Designing a minibinder against an acyl-CoA thioesterase

The target is an acyl-CoA thioesterase from a Deltaproteobacteria bacterium: MSQSSLHRCEVELVVPFHDVDAMQVVWHGHYLKYFEIARALLFDQAGIDLYKYHAESGYLFPVVRTSIKHIHPLRYRDRFVCAARVAELRRKIVVDFEIRLAEGGTLCARGRTEQVAIRSHDFKLELAVPDYIRRAMGGGDDN

The starting minibinder is: GSYEVEYLLKEEDSQALVATKTDEKGNAVKAVFALAEEYEGEYEAMVDIYEQIDGEAVLTYASEEPYELKAASEVEALALKFLFS

Here is the predicted structure of the unmutated complex.
């Protein structure tokens, strides 16, 4: 097994009526919502609730960058899988996303989100992702 | 009142700003504007707003849809709109 160090999840979703635009395809803003659902599952599977962790530690993890590349449109009632994978956990929590049709596996979109740790009382940027997060999501030592 | 804008993160193709203002009760209200990039040369921003409650920042609003921008630098104009809203 060559992937023991990466943390990854998938969620299957169906394009609802309200997500499509006048061109009968998913309006681009809704892809960010799909990414958020998959990212939340990724944290849940690692045993991390960032809201609860904030209350215990005083760290917040705002998203500071999001990017998306559209490849093949999602349409009303398409069944698709949104995969989320941890790409980096040192200075930022970086998560890569792929969206593929459930039938046939056609690649529809790729994305990336970047989160940083800040102290909630003064908003000071932390230079590294806290060790608790890195250990839970990284799956092993990363000296 | 008083207000402040500062970069939380500034990189080549990435900008995250914090705009801080004081509400009517004297509590800090902070908006984090994160650059969202959909296409080459096309930019959007997502906004999270935090309010200071009992000495801790609490997320009280997160945008459901991005704000469309003509250039990454327009994120500063969004911060100004927040500050004077």

All structures and changes in binding described here are computed, and none is confirmed by measurement.

Problem. The starting minibinder is our first working design. What consequence does the substitution Y39N have for its predicted binding?

Solution. Binding is predicted to become much stronger. On binder strand 3, Y39 rests against target H70, whereas the smaller N39 only grazes target I68 and H70. Elsewhere, binder E6 gains a salt bridge to target K124 and binder L8 and L9 meet target V64 and R65, while binder E37 loses its bridge to R65. Removing the bulky ring may let the whole binder settle better. Y39N is carried forward.

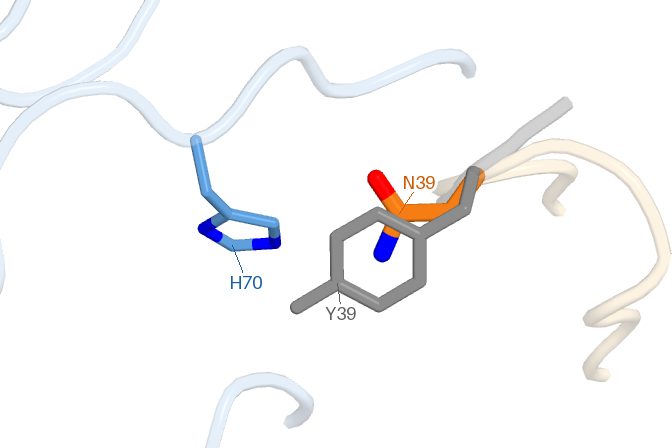
Y39N beside target H70, with the old side chain gray, the new one orange and target residues blue. These views use one predicted model apiece and draw its polar contacts as dashes; the description keeps to bonds found in a majority of the models.

Problem. Explain how E38Q changes predicted binding.

Solution. It boosts predicted binding. Like the glutamate, this strand 3 glutamine lies against target H28 and I68 and hydrogen-bonds to H70, and binder E44 gains packing against H28. A neutral amide may suit the site better, though these similar contacts leave the reason uncertain. The working design becomes Y39N+E38Q.

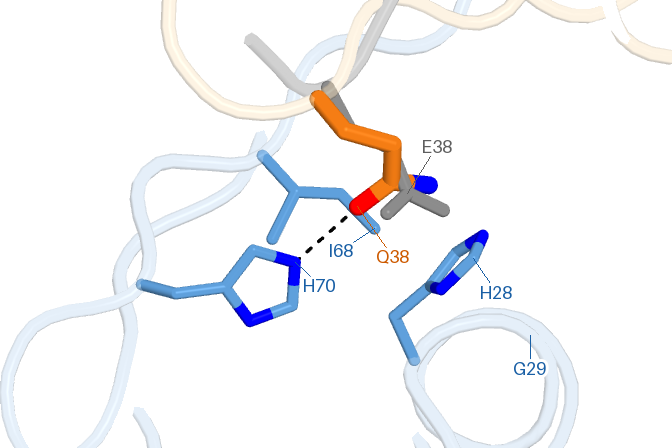
E38Q among target H28, G29, I68 and H70.

Problem. Would N39E tighten or loosen the modelled grip on the target?

Solution. It loosens the modelled grip greatly. In the working design, N39 pairs its backbone with target I68 and hydrogen-bonds to the backbone of target H70. Glutamate finds no lasting partner, and binder L35 and E37 lose their backbone bonds to the target strand carrying T66 and I68. Its added length or charge may disturb that pairing. N39 stays.

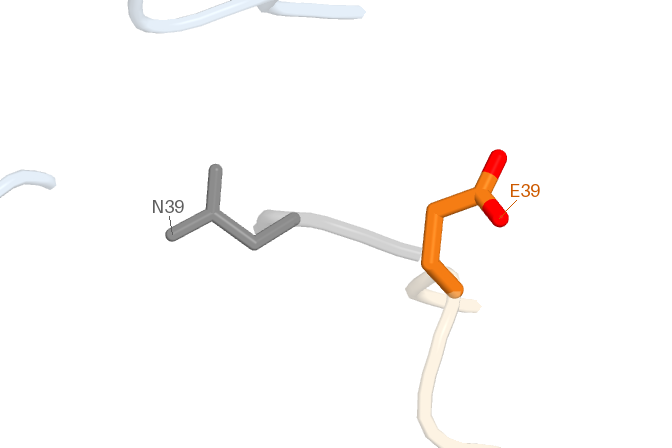
N39E, with the old binder laid onto the new pose and no target residue near enough to draw.

Problem. Claim: the K30A mutant is predicted to bind better than the working design. Agree or disagree?

Solution. Disagree; it is predicted to bind far worse. K30, on strand 3, leans against target F123, and with alanine the binder cannot be placed reliably. Lysine's long hydrocarbon stem may cover the aromatic ring in a way that a methyl group cannot. K30 stays.

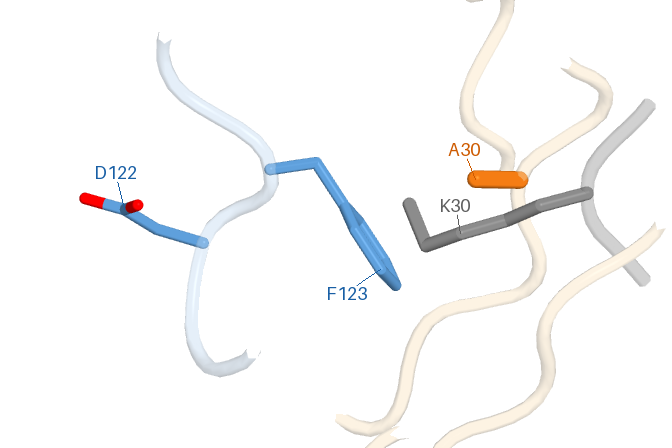
K30A near target D122 and F123.

Problem. Is L35Y expected to make this binder stickier?

Solution. No, it is expected to be far less sticky. L35, on strand 3, shares a backbone hydrogen bond with target T66, while the mutant has no dependable bound arrangement. Tyrosine has the same backbone, so its larger, more polar side chain is the likely obstacle. L35 stays.

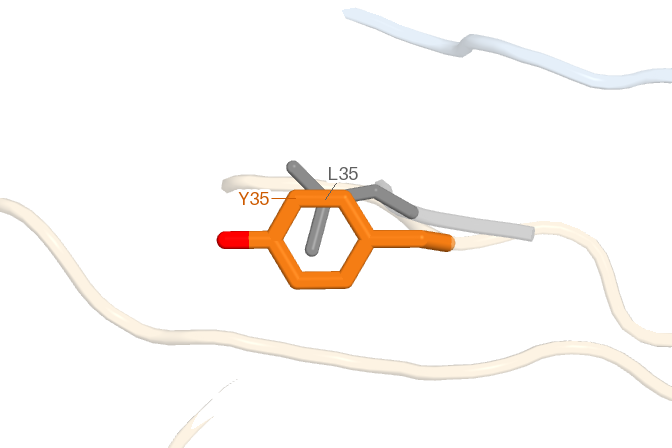
L35Y, with no target residue close enough to draw.

Problem. Is predicted binding diminished in the E11R mutant?

Solution. Yes, the prediction is greatly diminished binding. E11, on strand 1, forms salt bridges with target R65 and K92; with arginine, the binder's placement becomes uncertain. Reversing the charge probably turns attraction to these positive residues into repulsion. We keep E11.

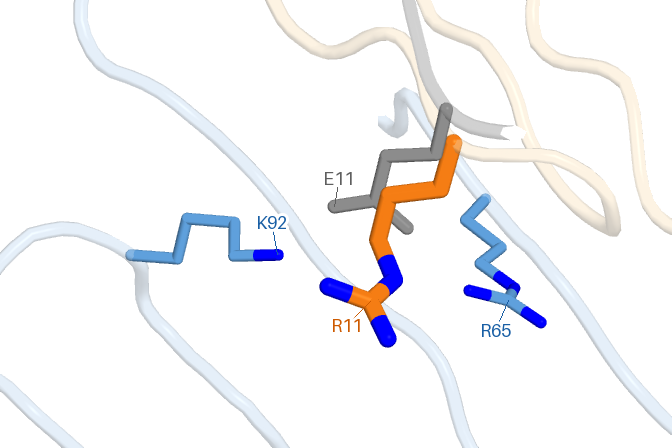
E11R laid onto the earlier design's pose, with target R65 and K92.

Problem. What consequence does N39Q have for predicted binding?

Solution. Binding is predicted to become much weaker. Asparagine's hydrogen bonds to target I68 and H70 give way to a complex with no well-defined geometry. Glutamine retains the neutral amide but adds a carbon, suggesting that length matters here, as the tyrosine and glutamate results also imply. We keep N39.

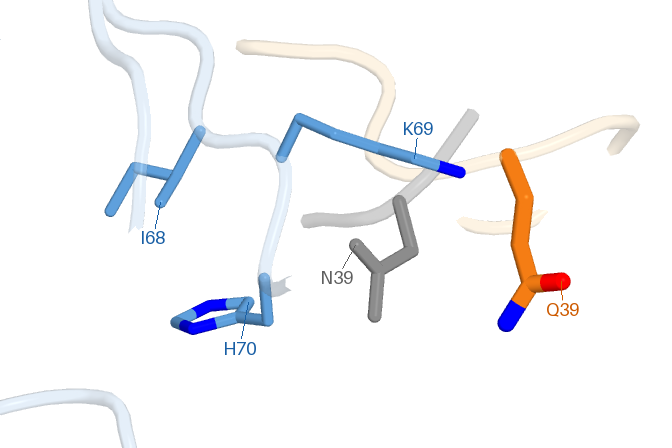
N39Q laid onto the earlier design's pose, with target I68, K69 and H70.

Problem. Explain briefly how E44D changes computed binding.

Solution. It leaves computed binding about as it is. On strand 4, the shorter aspartate keeps the hydrogen bond to target H28 but no longer nestles against it, and binder D13 loses a salt bridge to target R65. Neither loss appears costly. The working design is unchanged.

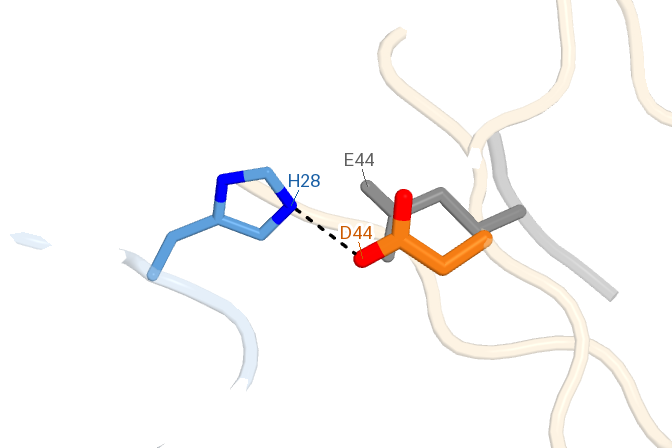
E44D beside target H28.

Problem. Would E65I tighten or loosen the predicted grip?

Solution. It is predicted to loosen it greatly. Loop residue E65 has no persistent partner, while isoleucine reaches target W27. However, binder E6 and L8 lose packing against target K124 and V64, and binder E11 loses its bridge to target R65. The new hydrophobic contact seems not to repay these losses. E65 stays.

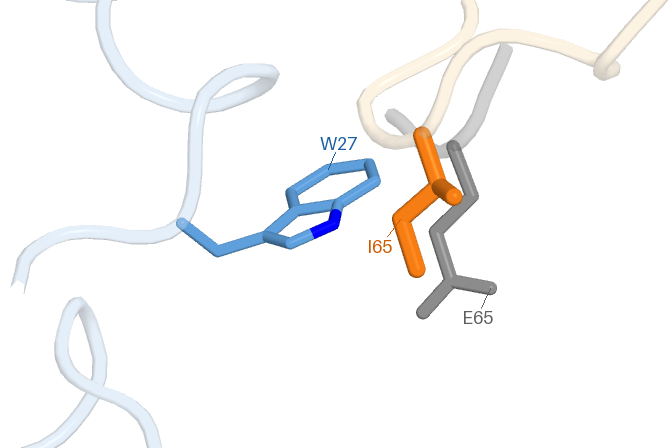
E65I beside target W27.

Problem. Claim: the E37Y mutant is a better predicted binder than the working design. Agree or disagree?

Solution. Agree, it is predicted to bind better. This strand 3 position trades backbone bonds with target T66 and I68 for contact with target L32, a plausible hydrophobic partner for the ring. The binder shifts: its E4 replaces E6 in bridging to target K124, its L8 exchanges target V116 for L125, and its A28 meets target D122. The gain may reflect this whole rearrangement. E37Y joins the working design.

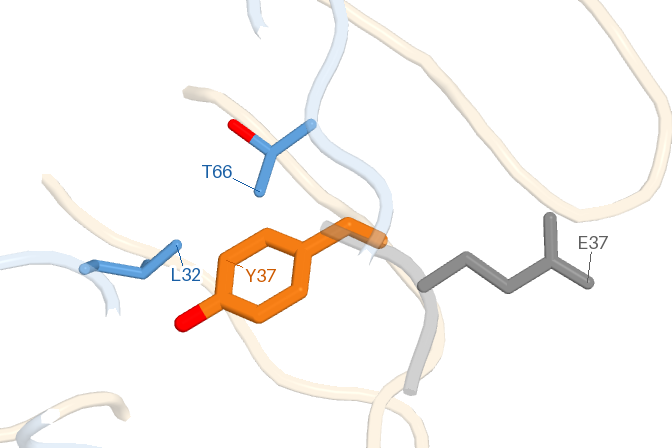
E37Y with target L32 and T66.

Problem. Is F33E expected to make the binder stickier?

Solution. No, the prediction is far less sticky. F33, on strand 3, sits among target L60, P62, I118 and F123, and the mutant finds no convincing way to dock. Glutamate probably fails because it removes the ring and brings charge into a hydrophobic patch. F33 stays.

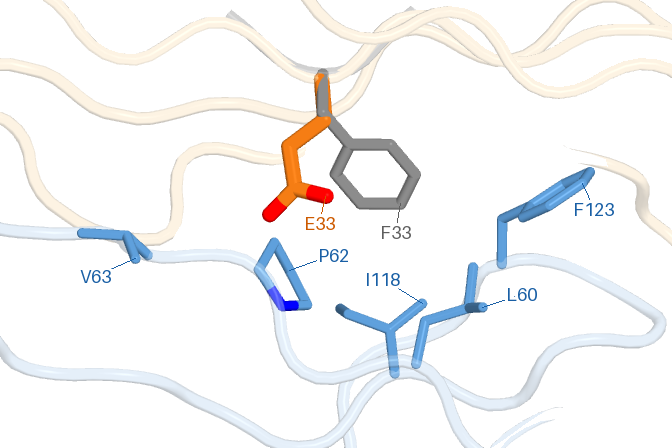
F33E laid onto the earlier design's pose, with target L60, P62, V63, I118 and F123.

Problem. Is predicted binding diminished in the L35F mutant?

Solution. No, predicted binding is about the same. Leucine now lies against target V63 and V64, as does phenylalanine, so either hydrophobic side chain seems adequate. Tyrosine differs from phenylalanine only by a hydroxyl, but it was tried before the binder shifted, so either the hydroxyl or the setting could explain the contrast. We keep L35.

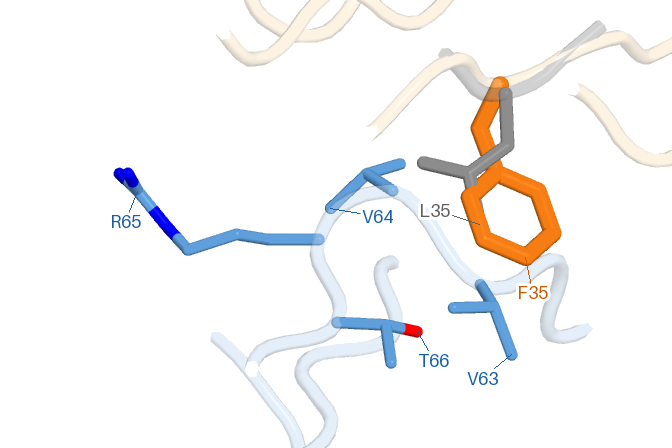
L35F along target V63, V64, R65 and T66.

Problem. What consequence does E56K have for computed binding?

Solution. Essentially none; computed binding is about unchanged. E56, on strand 5, merely brushes target A55, and lysine makes no lasting contact. Charge reversal probably matters little at this fringe of the interface. E56 stays.

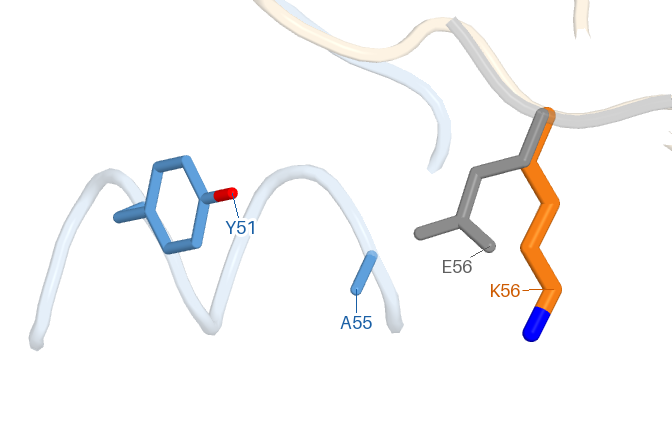
E56K near target Y51 and A55.

Problem. Explain how S14Q changes predicted binding.

Solution. It leaves predicted binding roughly as it is. On strand 2, serine only skims target V64 and R65. Glutamine lies along R65 and hydrogen-bonds to the backbone of target T66, while binder T20 meets target F123. The contacts do not explain why these additions bring no clear benefit. S14 stays.

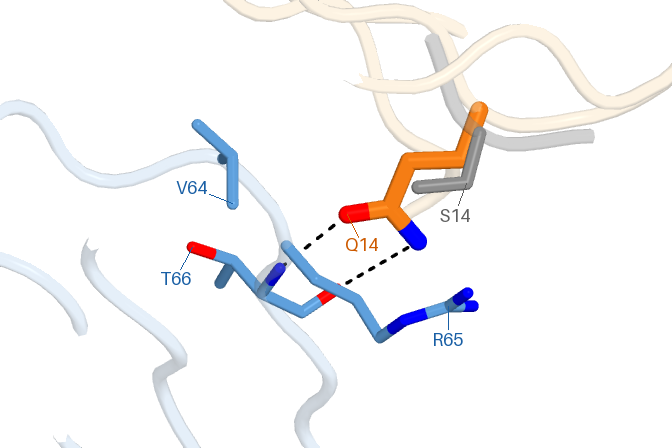
S14Q with target V64, R65 and T66.

Problem. Would E44K tighten or loosen the modelled grip?

Solution. Likely neither, by prediction. Lysine rests against target H28 instead of hydrogen-bonding to it. Binder N39 and E40 lose contacts with H28, but binder Y37 gains a hydrogen bond and packing there, and binder L35 meets target T66. These changes may offset one another. With E44D, this suggests a tolerant position. We keep E44.

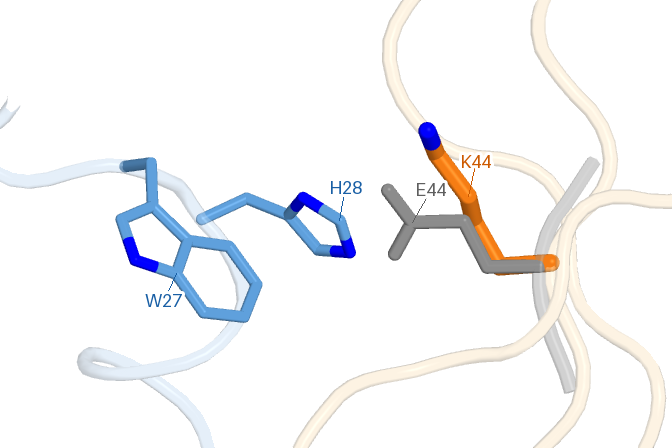
E44K near target W27 and H28.

Problem. Claim: the E40D mutant is predicted to outperform the working design. Agree or disagree?

Solution. Disagree; predicted binding is about equal. Both acidic side chains touch target H28 and H70 from a binder loop, so the extra carbon appears unnecessary. E40 stays.

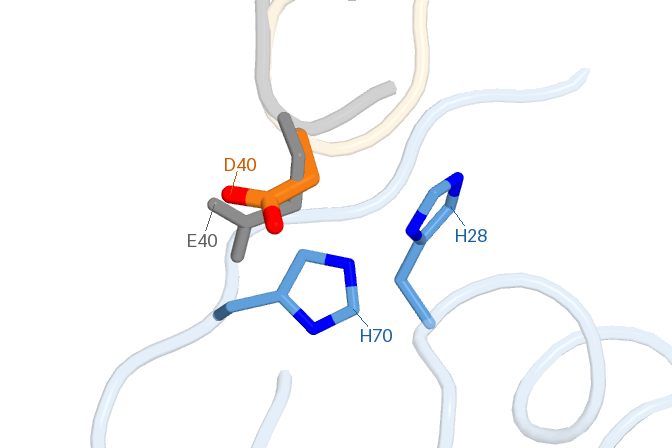
E40D with target H28 and H70.

Problem. Is A16M expected to make the binder stickier?

Solution. No, it is expected to be much less sticky. On strand 2, alanine touches target V64, and methionine also reaches target P62. Yet binder N39 loses its hydrogen bond to the backbone of target H28, and binder E40 loses contact with H28. The added bulk may wedge the surfaces apart. A16 stays.

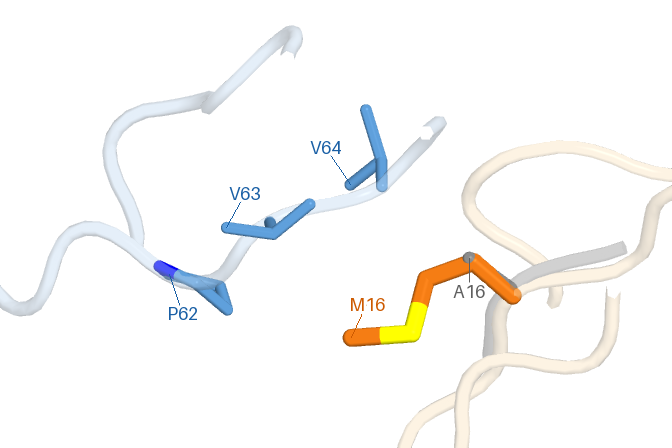
A16M with target P62, V63 and V64.

The best design, predicted to bind far better than the start, is Y39N+E38Q+E37Y: GSYEVEYLLKEEDSQALVATKTDEKGNAVKAVFALAYQNEGEYEAMVDIYEQIDGEAVLTYASEEPYELKAASEVEALALKFLFS

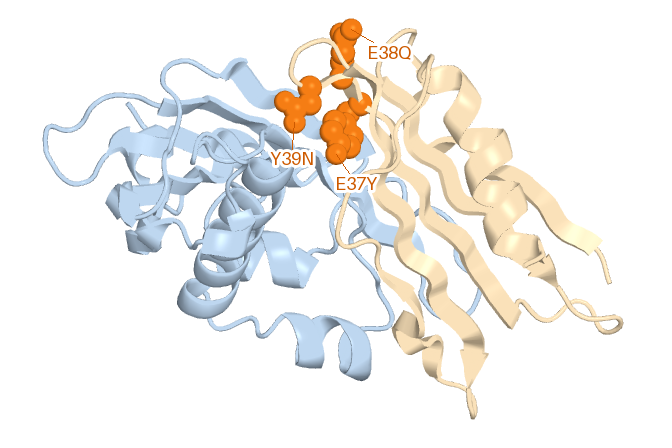
The final complex, with the target pale blue, the binder pale orange and side chains that differ from the start as orange spheres.

The final interface is confidently modelled, and the predictions favor a hydrophobic center. Binder F33 covers target L60, P62, I118 and F123, supported by binder Y50, while binder L8, L35 and a small A16 meet target V64. Around this center, acidic binder E4 and E11 pair with target K124 and R65. On binder strand 3, the predictions favor tyrosine at 37 against target L32, glutamine at 38, and a short asparagine at 39 beside target H28 and H70.

They disfavor glutamate at binder position 33, arginine at 11, bulk at 16 and longer side chains at 39, as well as K30A, L35Y and E65I, each tried before the binder shifted. Binder positions 14, 40, 44 and 56 tolerate the substitutions tried. An added contact alone does not ensure stronger predicted binding, so judge each substitution by its effect on the whole interface.